Client: Which surface of the target does the binder cover?

Consultant: It covers a strand of a universal stress protein from an unclassified Cycloclasticus, along with the neighbouring loop and helices. The patch mixes hydrophobic side chains with charged ones, many of them acidic.

Client: Here is the target sequence: MTNYRHILVALDLGEQSALILNKAHQIAQQNQAKLSIIHIIEPLIESSYLAFDGSIATDILPLQDEIEATANTKLRKLAASISLPEENLLIEFGRPSEQIHQLSEKIPCDLIVMGSHGRHGLALLLGSTANAIMHGVSCDVLAVRVGE

And here is the starting binder, a nanobody: QVQLVESGGGLVQAGGSLRLSCAASGRTFSNAVMGWFRQAPGKEREFVAAINLLLDNTYYADSVKGRFTISRDNAKNTVYLQMNSLKPEDTAVYYCAALGISSSRARRPSHYDYWGQGTQVTVSS

Backbone model:
Amino acid sequence: MTNYRHILVALDLGEQSALILNKAHQIAQQNQAKLSIIHIIEPLIESSYLAFDGSIATDILPLQDEIEATANTKLRKLAASISLPEENLLIEFGRPSEQIHQLSEKIPCDLIVMGSHGRHGLALLLGSTANAIMHGVSCDVLAVRVGE
Amino acid sequence: QVQLVESGGGLVQAGGSLRLSCAASGRTFSNAVMGWFRQAPGKEREFVAAINLLLDNTYYADSVKGRFTISRDNAKNTVYLQMNSLKPEDTAVYYCAALGISSSRARRPSHYDYWGQGTQVTVSS
């Protein structure tokens, strides 16, 4: 059994995020590992489309700002519940599977924790994105069962 | 307490160059985003450039791409903005800002937690 040194937990900031985070935190404490939280914000529409349609930009930007502010608040609240410093928090924008893969290549990690369901859950391991994750990292993956 | 102190502003002729510095103190920002914003009189504060210190990614406003370069010196806890080919339109107060969470798209003032006092850049024609 290898001791984990750095655990990355992917959260969609939904109702089950605290459960997933608490499991990742428990594993981190047992291994004396660093814990980092990642959340991916999916943009409402592509930036290039916003550049071509000013009326859509006027309607979309306030909503996008609200989504980003809400995510930031939820993420910081979860981190505070386990006294995790802000420097261990990562917010990226794009497709969750692609961004988690890219981050796992740049951040040394040996365990990725996710939920069994949700936008940042086990389904990210399906298809061509899953293949890229499995080939691109030497990381274990743990799916935390989340209820309904 | 986090403090960001800008320096390097001043008066320069169009086509000239300036290098701005932002020294951070009160904590180490090795896993943060540091960025530059500017505000011309009567205008809103606008994004100029940022660097993600964790991922070593840089990103720029379209209006400064190719002319401005953001860089860092971790030993001095300092970020630099090299401004080349300056235009009168670049005249503004330049503010350093920091965000304690890693992000590759922190382009709005509302994204940043910490702010400097600003340094004036004036480009004469």
């Amino acid at each position: 059994m290898t001791n984990y040194r750095h655990i990355l937990v992917a959260l969609d900031l939904g109702e089950q995020s605290a459960l997933i985070l608490n499991k990742a935190h428990q594993i981190a404490q047992q291994n004396q590992a660093k814990l980092s939280i990642i959340h991916i914000i999916e943009p409402l529409i592509e930036s290039s489309y916003l550049a071509f349609d000013g009326s859509i930009a006027t309607d979309i930007l306030p909503l996008q700002d609200e989504i980003e502010a809400t995510a930031n608040t939820k993420l910081r609240k979860l981190a505070a519940s386990i006294s995790l410093p802000e420097e261990n928090l990562l917010i990226e924008f794009g497709r969750p599977s692609e961004q988690i893969h890219q981050l796992s290549e740049k951040i040394p990690c040996d365990l990725i924790v996710m939920g069994s369901h949700g936008r940042h859950g086990l389904a990210l391991l399906l298809g061509s994105t899953a293949n890229a994750i499995m080939h691109g990292v030497s990381c274990d993956v743990l799916a935390v069962r989340v209820g309904e | 307490q986090v403090q960001l102190v800008e320096s390097g502003g001043g008066l320069v002729q169009a086509g000239g160059s300036l290098r701005l510095s932002c020294a951070a103190s009160g904590r180490t920002f090795s896993n943060a985003v540091m960025g530059w914003f500017r505000q011309a009189p009567g205008k809103e504060r606008e994004f100029v450039a940022a660097i993600n210190l964790l991922l070593d990614n840089t990103y720029y406003a379209d209006s400064v791409k190719g002319r401005f370069t953001i860089s860092r010196d971790n030993a001095k806890n300092t970020v630099y903005l090299q401004m080349n080919s300056l235009k009168p339109e670049d005249t503004a107060v330049y503010y350093c800002a920091a965000l304690g969470i890693s992000s590759s798209r922190a382009r709005r003032p509302s994204h940043y937690d910490y702010w400097g006092q600003g340094t004036q850049v004036t480009v004469s024609s």

Consultant: I number each chain sequentially, without an antibody numbering scheme. The structures and the effects on binding all come from prediction, so treat them as plausible guesses rather than measurements. Each candidate is compared with the working design, the best one so far.

Client: Is S102Q better, worse or the same as the starting design for binding?

Consultant: About the same, as predicted. In the binder's CDR3, Ser102 makes backbone-to-backbone hydrogen bonds with the target's Leu89 and Ile91 and rests against Leu90. Glutamine keeps all of that, plausibly because those bonds don't involve the side chain. Ser102 stays.

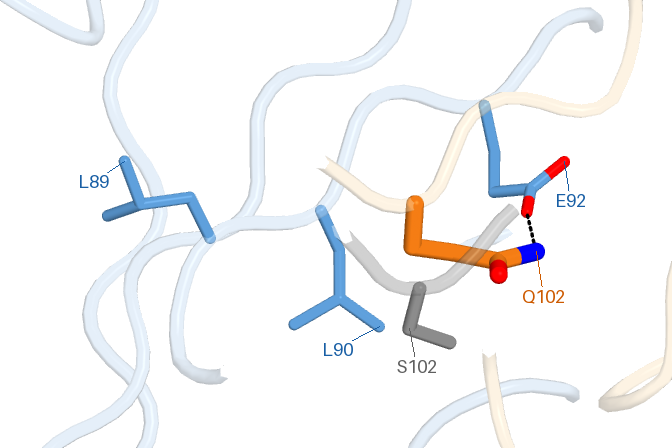
S102Q is shown near target Leu89, Leu90 and Glu92, with the old side chain gray, the new one orange and the target's residues blue. The close-ups each come from a single predicted structure, whose polar contacts are dashed; only those that persist from model to model count as bonds in the text.

Client: What happens to affinity when R27Y is introduced?

Consultant: Predicted affinity holds steady. Arg27, in CDR1, lies against the target's Glu86 and forms a salt bridge with it, whereas tyrosine finds no lasting contact. That suggests the bridge contributes little. With nothing gained, the working design keeps arginine.

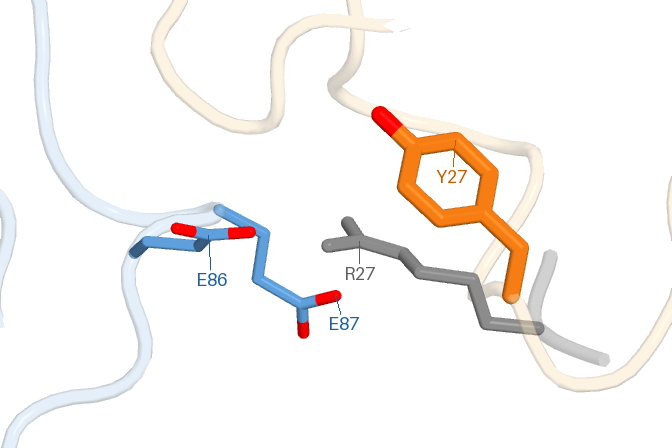
R27Y is shown with target Glu86 and Glu87.

Client: In what direction, if any, would S103D move binding?

Consultant: Modelled binding stays put. Ser103, in CDR3, only grazes the target's Ile91, Glu92 and Phe93. Aspartate settles against Ile91, but the binder's Ile101 loses touch with target Leu90, and its Ser104 loses a backbone hydrogen bond to target Glu92. Gain and losses may cancel, and serine remains.

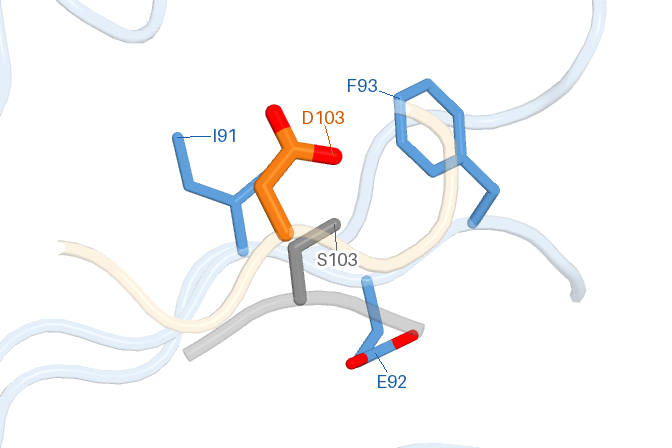
S103D is shown with target Ile91, Glu92 and Phe93.

Client: Give me a verdict on D113S: tighter, looser or the same?

Consultant: Looser, by prediction, so it isn't kept. Asp113, in CDR3, forms a salt bridge with the target's Arg76, though it also sits near the like-charged Glu86. Serine offers Arg76 only a hydrogen bond, and the binder's Ser104 loses its backbone bond to target Glu92. The charge pair seems worth more than relief from the repulsion.

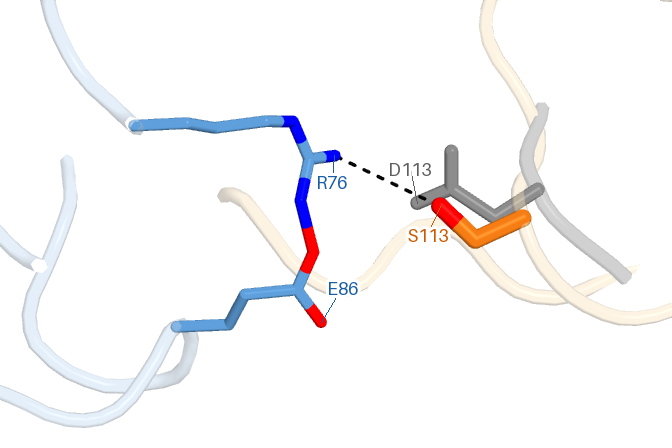
D113S is shown with target Arg76 and Glu86.

Client: I'm worried L99R might wreck binding. Should I be?

Consultant: No, it is expected to enhance it. Leu99, in CDR3, just brushes the target's Arg76, and arginine just brushes Asn72 and Ile91. The gains appear elsewhere: the binder's Ser103 hydrogen-bonds to the backbone of target Ile91, and its Arg105 forms a salt bridge with target Glu68. The benefit may be indirect, and a positive charge may also suit this acidic surface. L99R joins the working design.

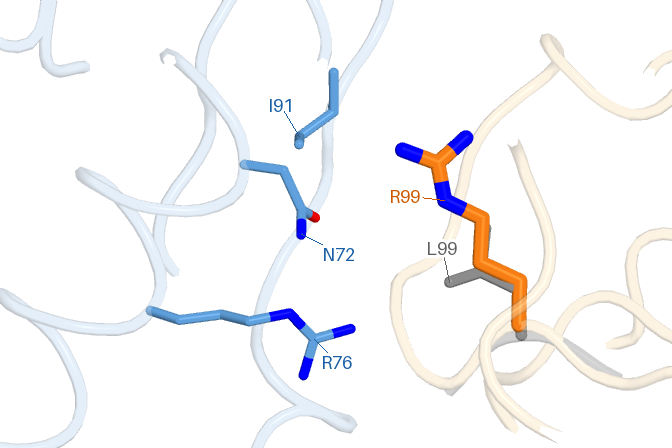
L99R is shown with target Asn72, Arg76 and Ile91.

Client: Compared with that working design, does D113F improve binding?

Consultant: No, predicted binding declines sharply. Phenylalanine lies against the target's Arg76 and Glu86 but cannot form the salt bridge. The binder's Arg99 picks up bonds to target Glu68 and Asn72, while the bonds just gained by Ser103 and Arg105 disappear. As with serine, giving up the negative charge facing Arg76 appears costly, so Asp113 stays.

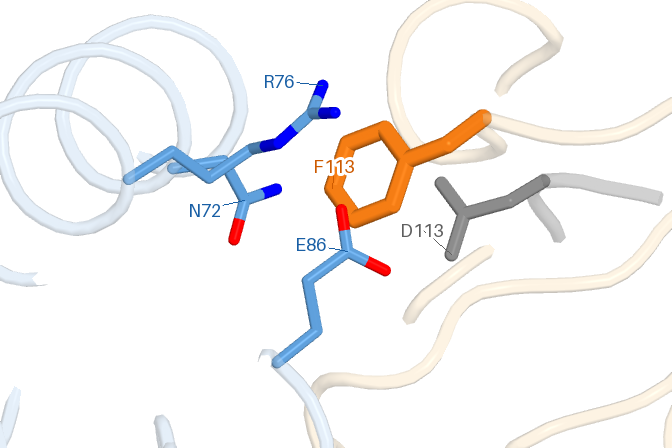
D113F is shown with target Asn72, Arg76 and Glu86.

Client: Is I101K better, worse or the same?

Consultant: Far worse in the prediction, and it is dropped. Ile101, in CDR3, nestles among the target's Arg76, Leu89, Leu90 and Ile91. With lysine, the model cannot place the binder reliably, so there are no new contacts to interpret. A positive charge is probably unwelcome in a largely hydrophobic site beside an arginine.

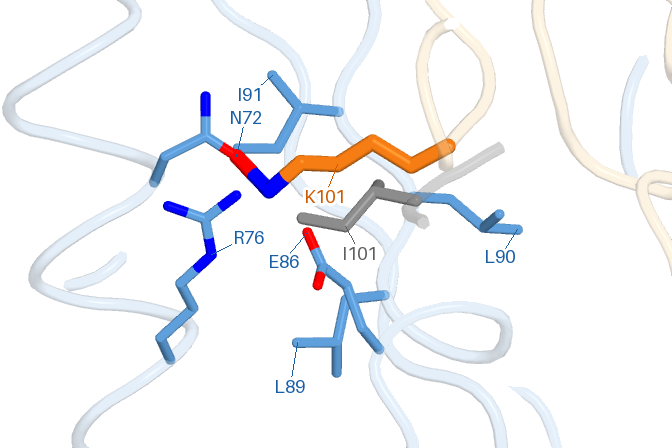
I101K is shown with target Asn72, Arg76, Glu86, Leu89, Leu90 and Ile91.

Client: What does G100L do to affinity?

Consultant: Computed affinity rises. Gly100, in CDR3, hardly reaches the target's Glu86 and Glu87, while leucine lies against Glu86. The binder's Arg27 and Tyr114 lose their bonds to that glutamate, yet the trade is favorable. Leucine may fill a gap against the carbon portion of Glu86, or steady a loop that glycine leaves flexible. It is carried forward with L99R.

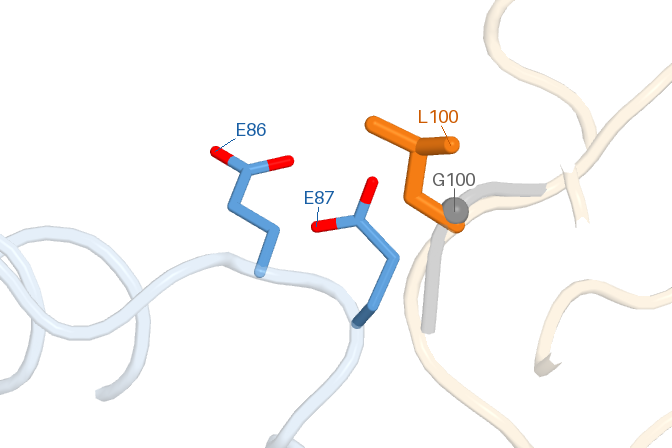
G100L is shown with target Glu86 and Glu87.

Client: Which way, if any, would S102L move binding?

Consultant: Steeply downward, the model predicts. Leucine retains serine's backbone bonds to the target's Leu89 and Ile91 and its contact with Leu90. The binder's Leu54, in CDR2, loses touch with Leu90, but that also happens with the harmless glutamine. The contacts therefore don't explain the drop. Ser102 stays.

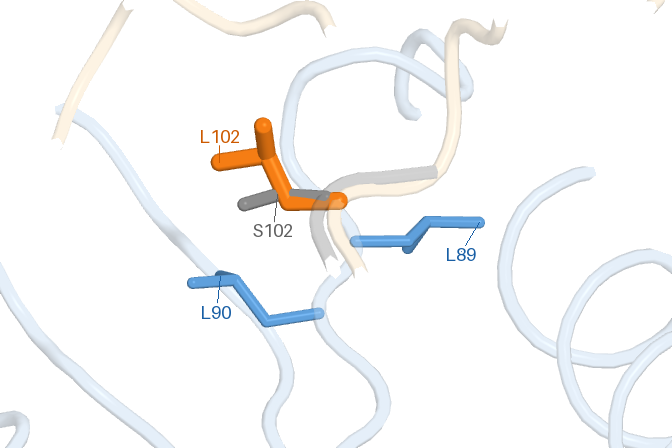
S102L is shown with target Leu89 and Leu90.

Client: And your verdict on R99N: tighter, looser or the same?

Consultant: Looser, as modelled. Arginine's faint contacts with the target's Asn72 and Ile91 give way to a faint one with Arg76, much like the original leucine's. Such slight contacts say little, but both shorter, neutral residues do less well, which points to arginine's reach or charge. The working design keeps it.

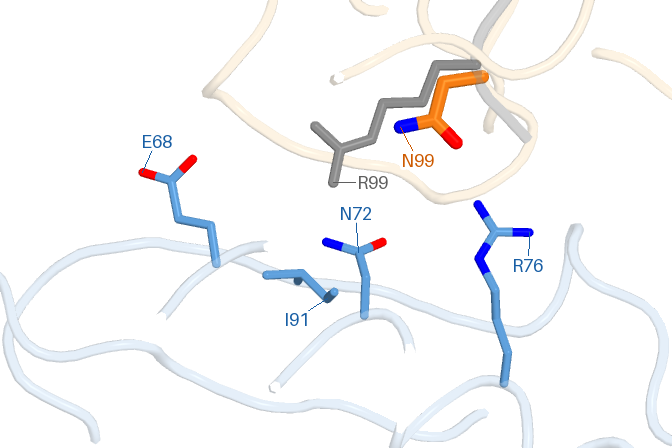
R99N is shown with target Glu68, Asn72, Arg76 and Ile91.

Client: Should I worry that S103H might hurt binding?

Consultant: Yes, binding is predicted to worsen. Histidine leans on the target's Phe93 but gives up serine's hydrogen bond to the Ile91 backbone, and the binder's Arg105 loses its salt bridge with target Glu68. Ring contact apparently cannot repay those losses. The earlier, neutral aspartate replaced a serine that had yet to make this bond, which may explain the difference. Ser103 stays.

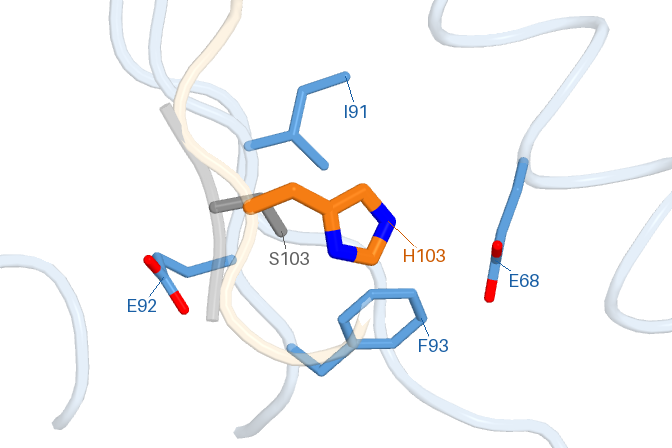
S103H is shown with target Glu68, Ile91, Glu92 and Phe93.

Client: Does the S104T candidate bind better than the working design?

Consultant: No, computed binding is much weaker, and it is set aside. Ser104, in CDR3, holds the target's Glu92 through both backbone and side-chain hydrogen bonds. Threonine keeps both and adds some packing against Glu92, so the contacts don't account for the loss. The extra methyl group might strain a closely fitted stretch of loop.

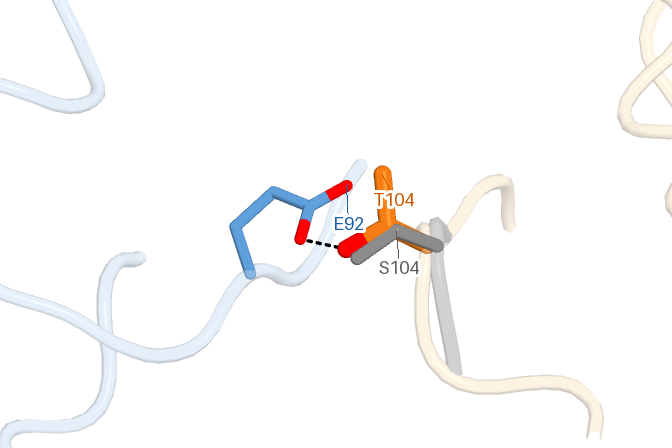
S104T is shown with target Glu92.

Client: Is I101L better, worse or the same for binding?

Consultant: Far worse, by prediction. Leucine still touches the target's Leu89 and Ile91 but loses isoleucine's contacts with Arg76 and Leu90. The two are equal in size and similarly hydrophobic, so shape seems to matter. Isoleucine branches right beside the backbone, unlike leucine or lysine, which may suit both the site and the strand pairing next door. Ile101 stays.

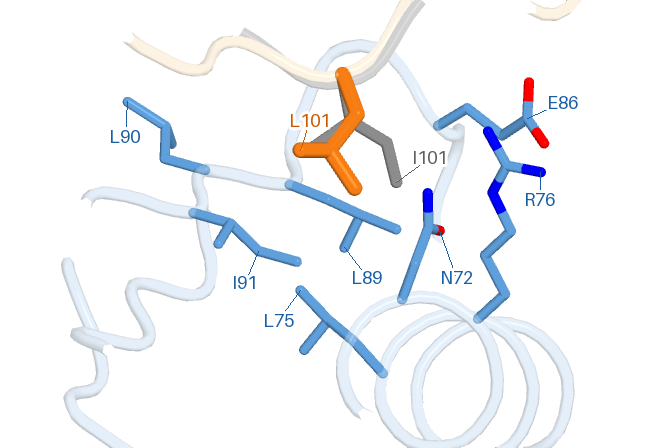
I101L is shown with target Asn72, Leu75, Arg76, Glu86, Leu89, Leu90 and Ile91.

Client: What happens to affinity with S104H?

Consultant: Predicted affinity falls a long way. Histidine keeps a hydrogen bond to the target's Glu92 and presses against Glu92 and Phe93. However, serine's backbone bond is gone, as is the salt bridge from the binder's Arg105 to target Glu68. Taken with threonine, this suggests little tolerance for extra bulk, and Ser104 is retained.

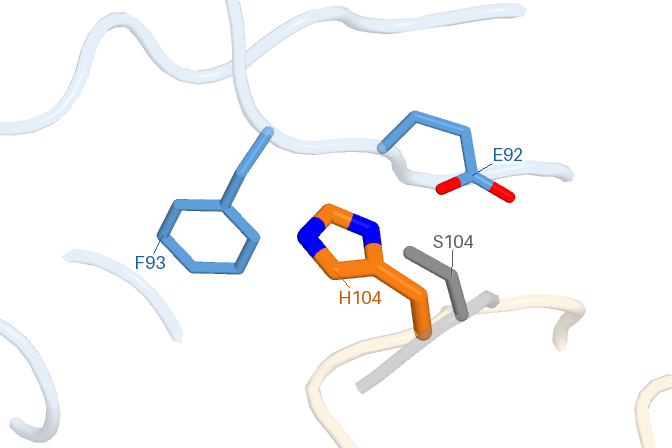
S104H is shown with target Glu92 and Phe93.

Client: In what direction would S102T move binding, if at all?

Consultant: Downward, in the model, so it isn't adopted. Threonine makes the same backbone bonds to the target's Leu89 and Ile91 and the same contact with Leu90, leaving no visible cause. Threonine and leucine both branch closer to the backbone than glutamine does, so crowding there is one possibility, although glutamine is assessed in an earlier working design.

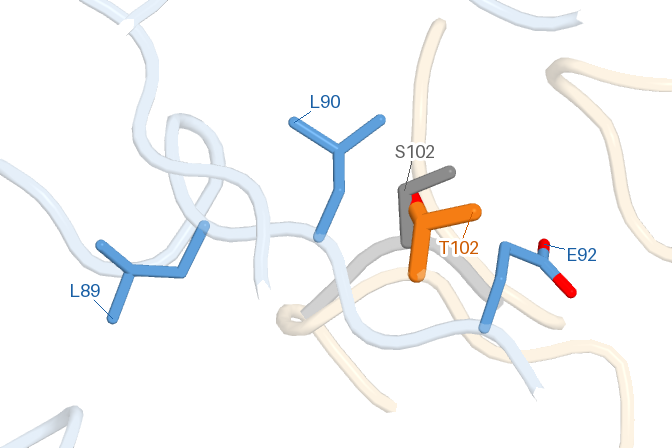
S102T is shown with target Leu89, Leu90 and Glu92.

Client: What is the verdict on H111L: tighter, looser or the same?

Consultant: Tighter, as predicted, and the replacement is kept. His111, in CDR3, hydrogen-bonds to the target's Glu68, whereas leucine simply rests against it. The binder's arginines already pair with that glutamate, so a nonpolar neighbour may be more useful than another hydrogen bond.

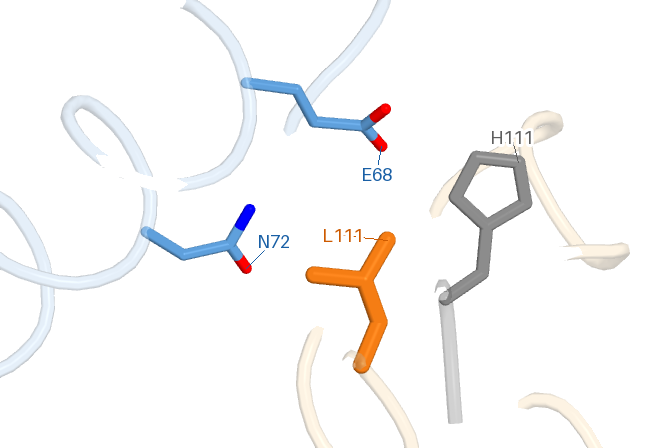
H111L is shown with target Glu68 and Asn72.

Client: Which design comes out best overall?

Consultant: The one carrying L99R, G100L and H111L. It is predicted to bind far better than the starting design, with a confidently modelled interface. Its sequence is: QVQLVESGGGLVQAGGSLRLSCAASGRTFSNAVMGWFRQAPGKEREFVAAINLLLDNTYYADSVKGRFTISRDNAKNTVYLQMNSLKPEDTAVYYCAARLISSSRARRPSLYDYWGQGTQVTVSS

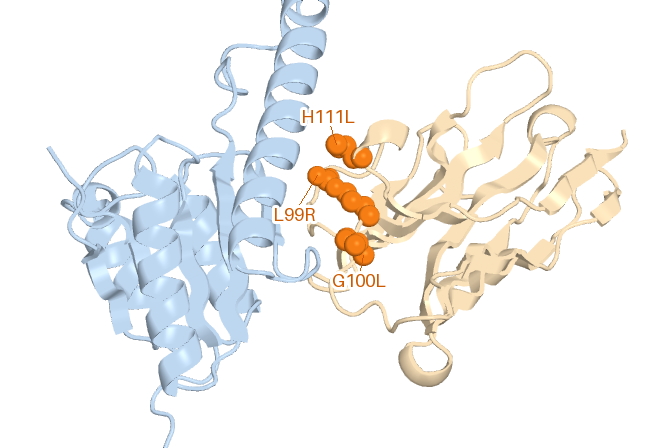
The whole final complex is shown with the target pale blue, the binder pale orange and the side chains that differ from the start as orange spheres.

Client: So what does this target want from a binder?

Consultant: The predictions favor a CDR3 fitted closely along the target's strand from Leu89 to Phe93. On the binder, that means isoleucine at 101 for hydrophobic packing and serines at 102, 103 and 104 for hydrogen bonds to the target's backbone and Glu92.

Around that core, they favor a negative charge at binder position 113 facing target Arg76, and arginine at 99. In the final model, Arg99 hydrogen-bonds to target Asn72 and joins the binder's Arg105 and Arg108 in salt bridges to target Glu68. Leucines at binder positions 100 and 111 suit packing against target Glu86 and Glu68. The CDR2 leucines, Leu54 and Leu55, cover target Leu90, Leu103, Lys106 and Ile107, though no candidate tests their importance, while the binder's Arg27 looks dispensable.

The predictions argue against removing the charge at 99 or 113, putting lysine or even leucine at 101, leucine or threonine at 102, or histidine at 103, and enlarging Ser104.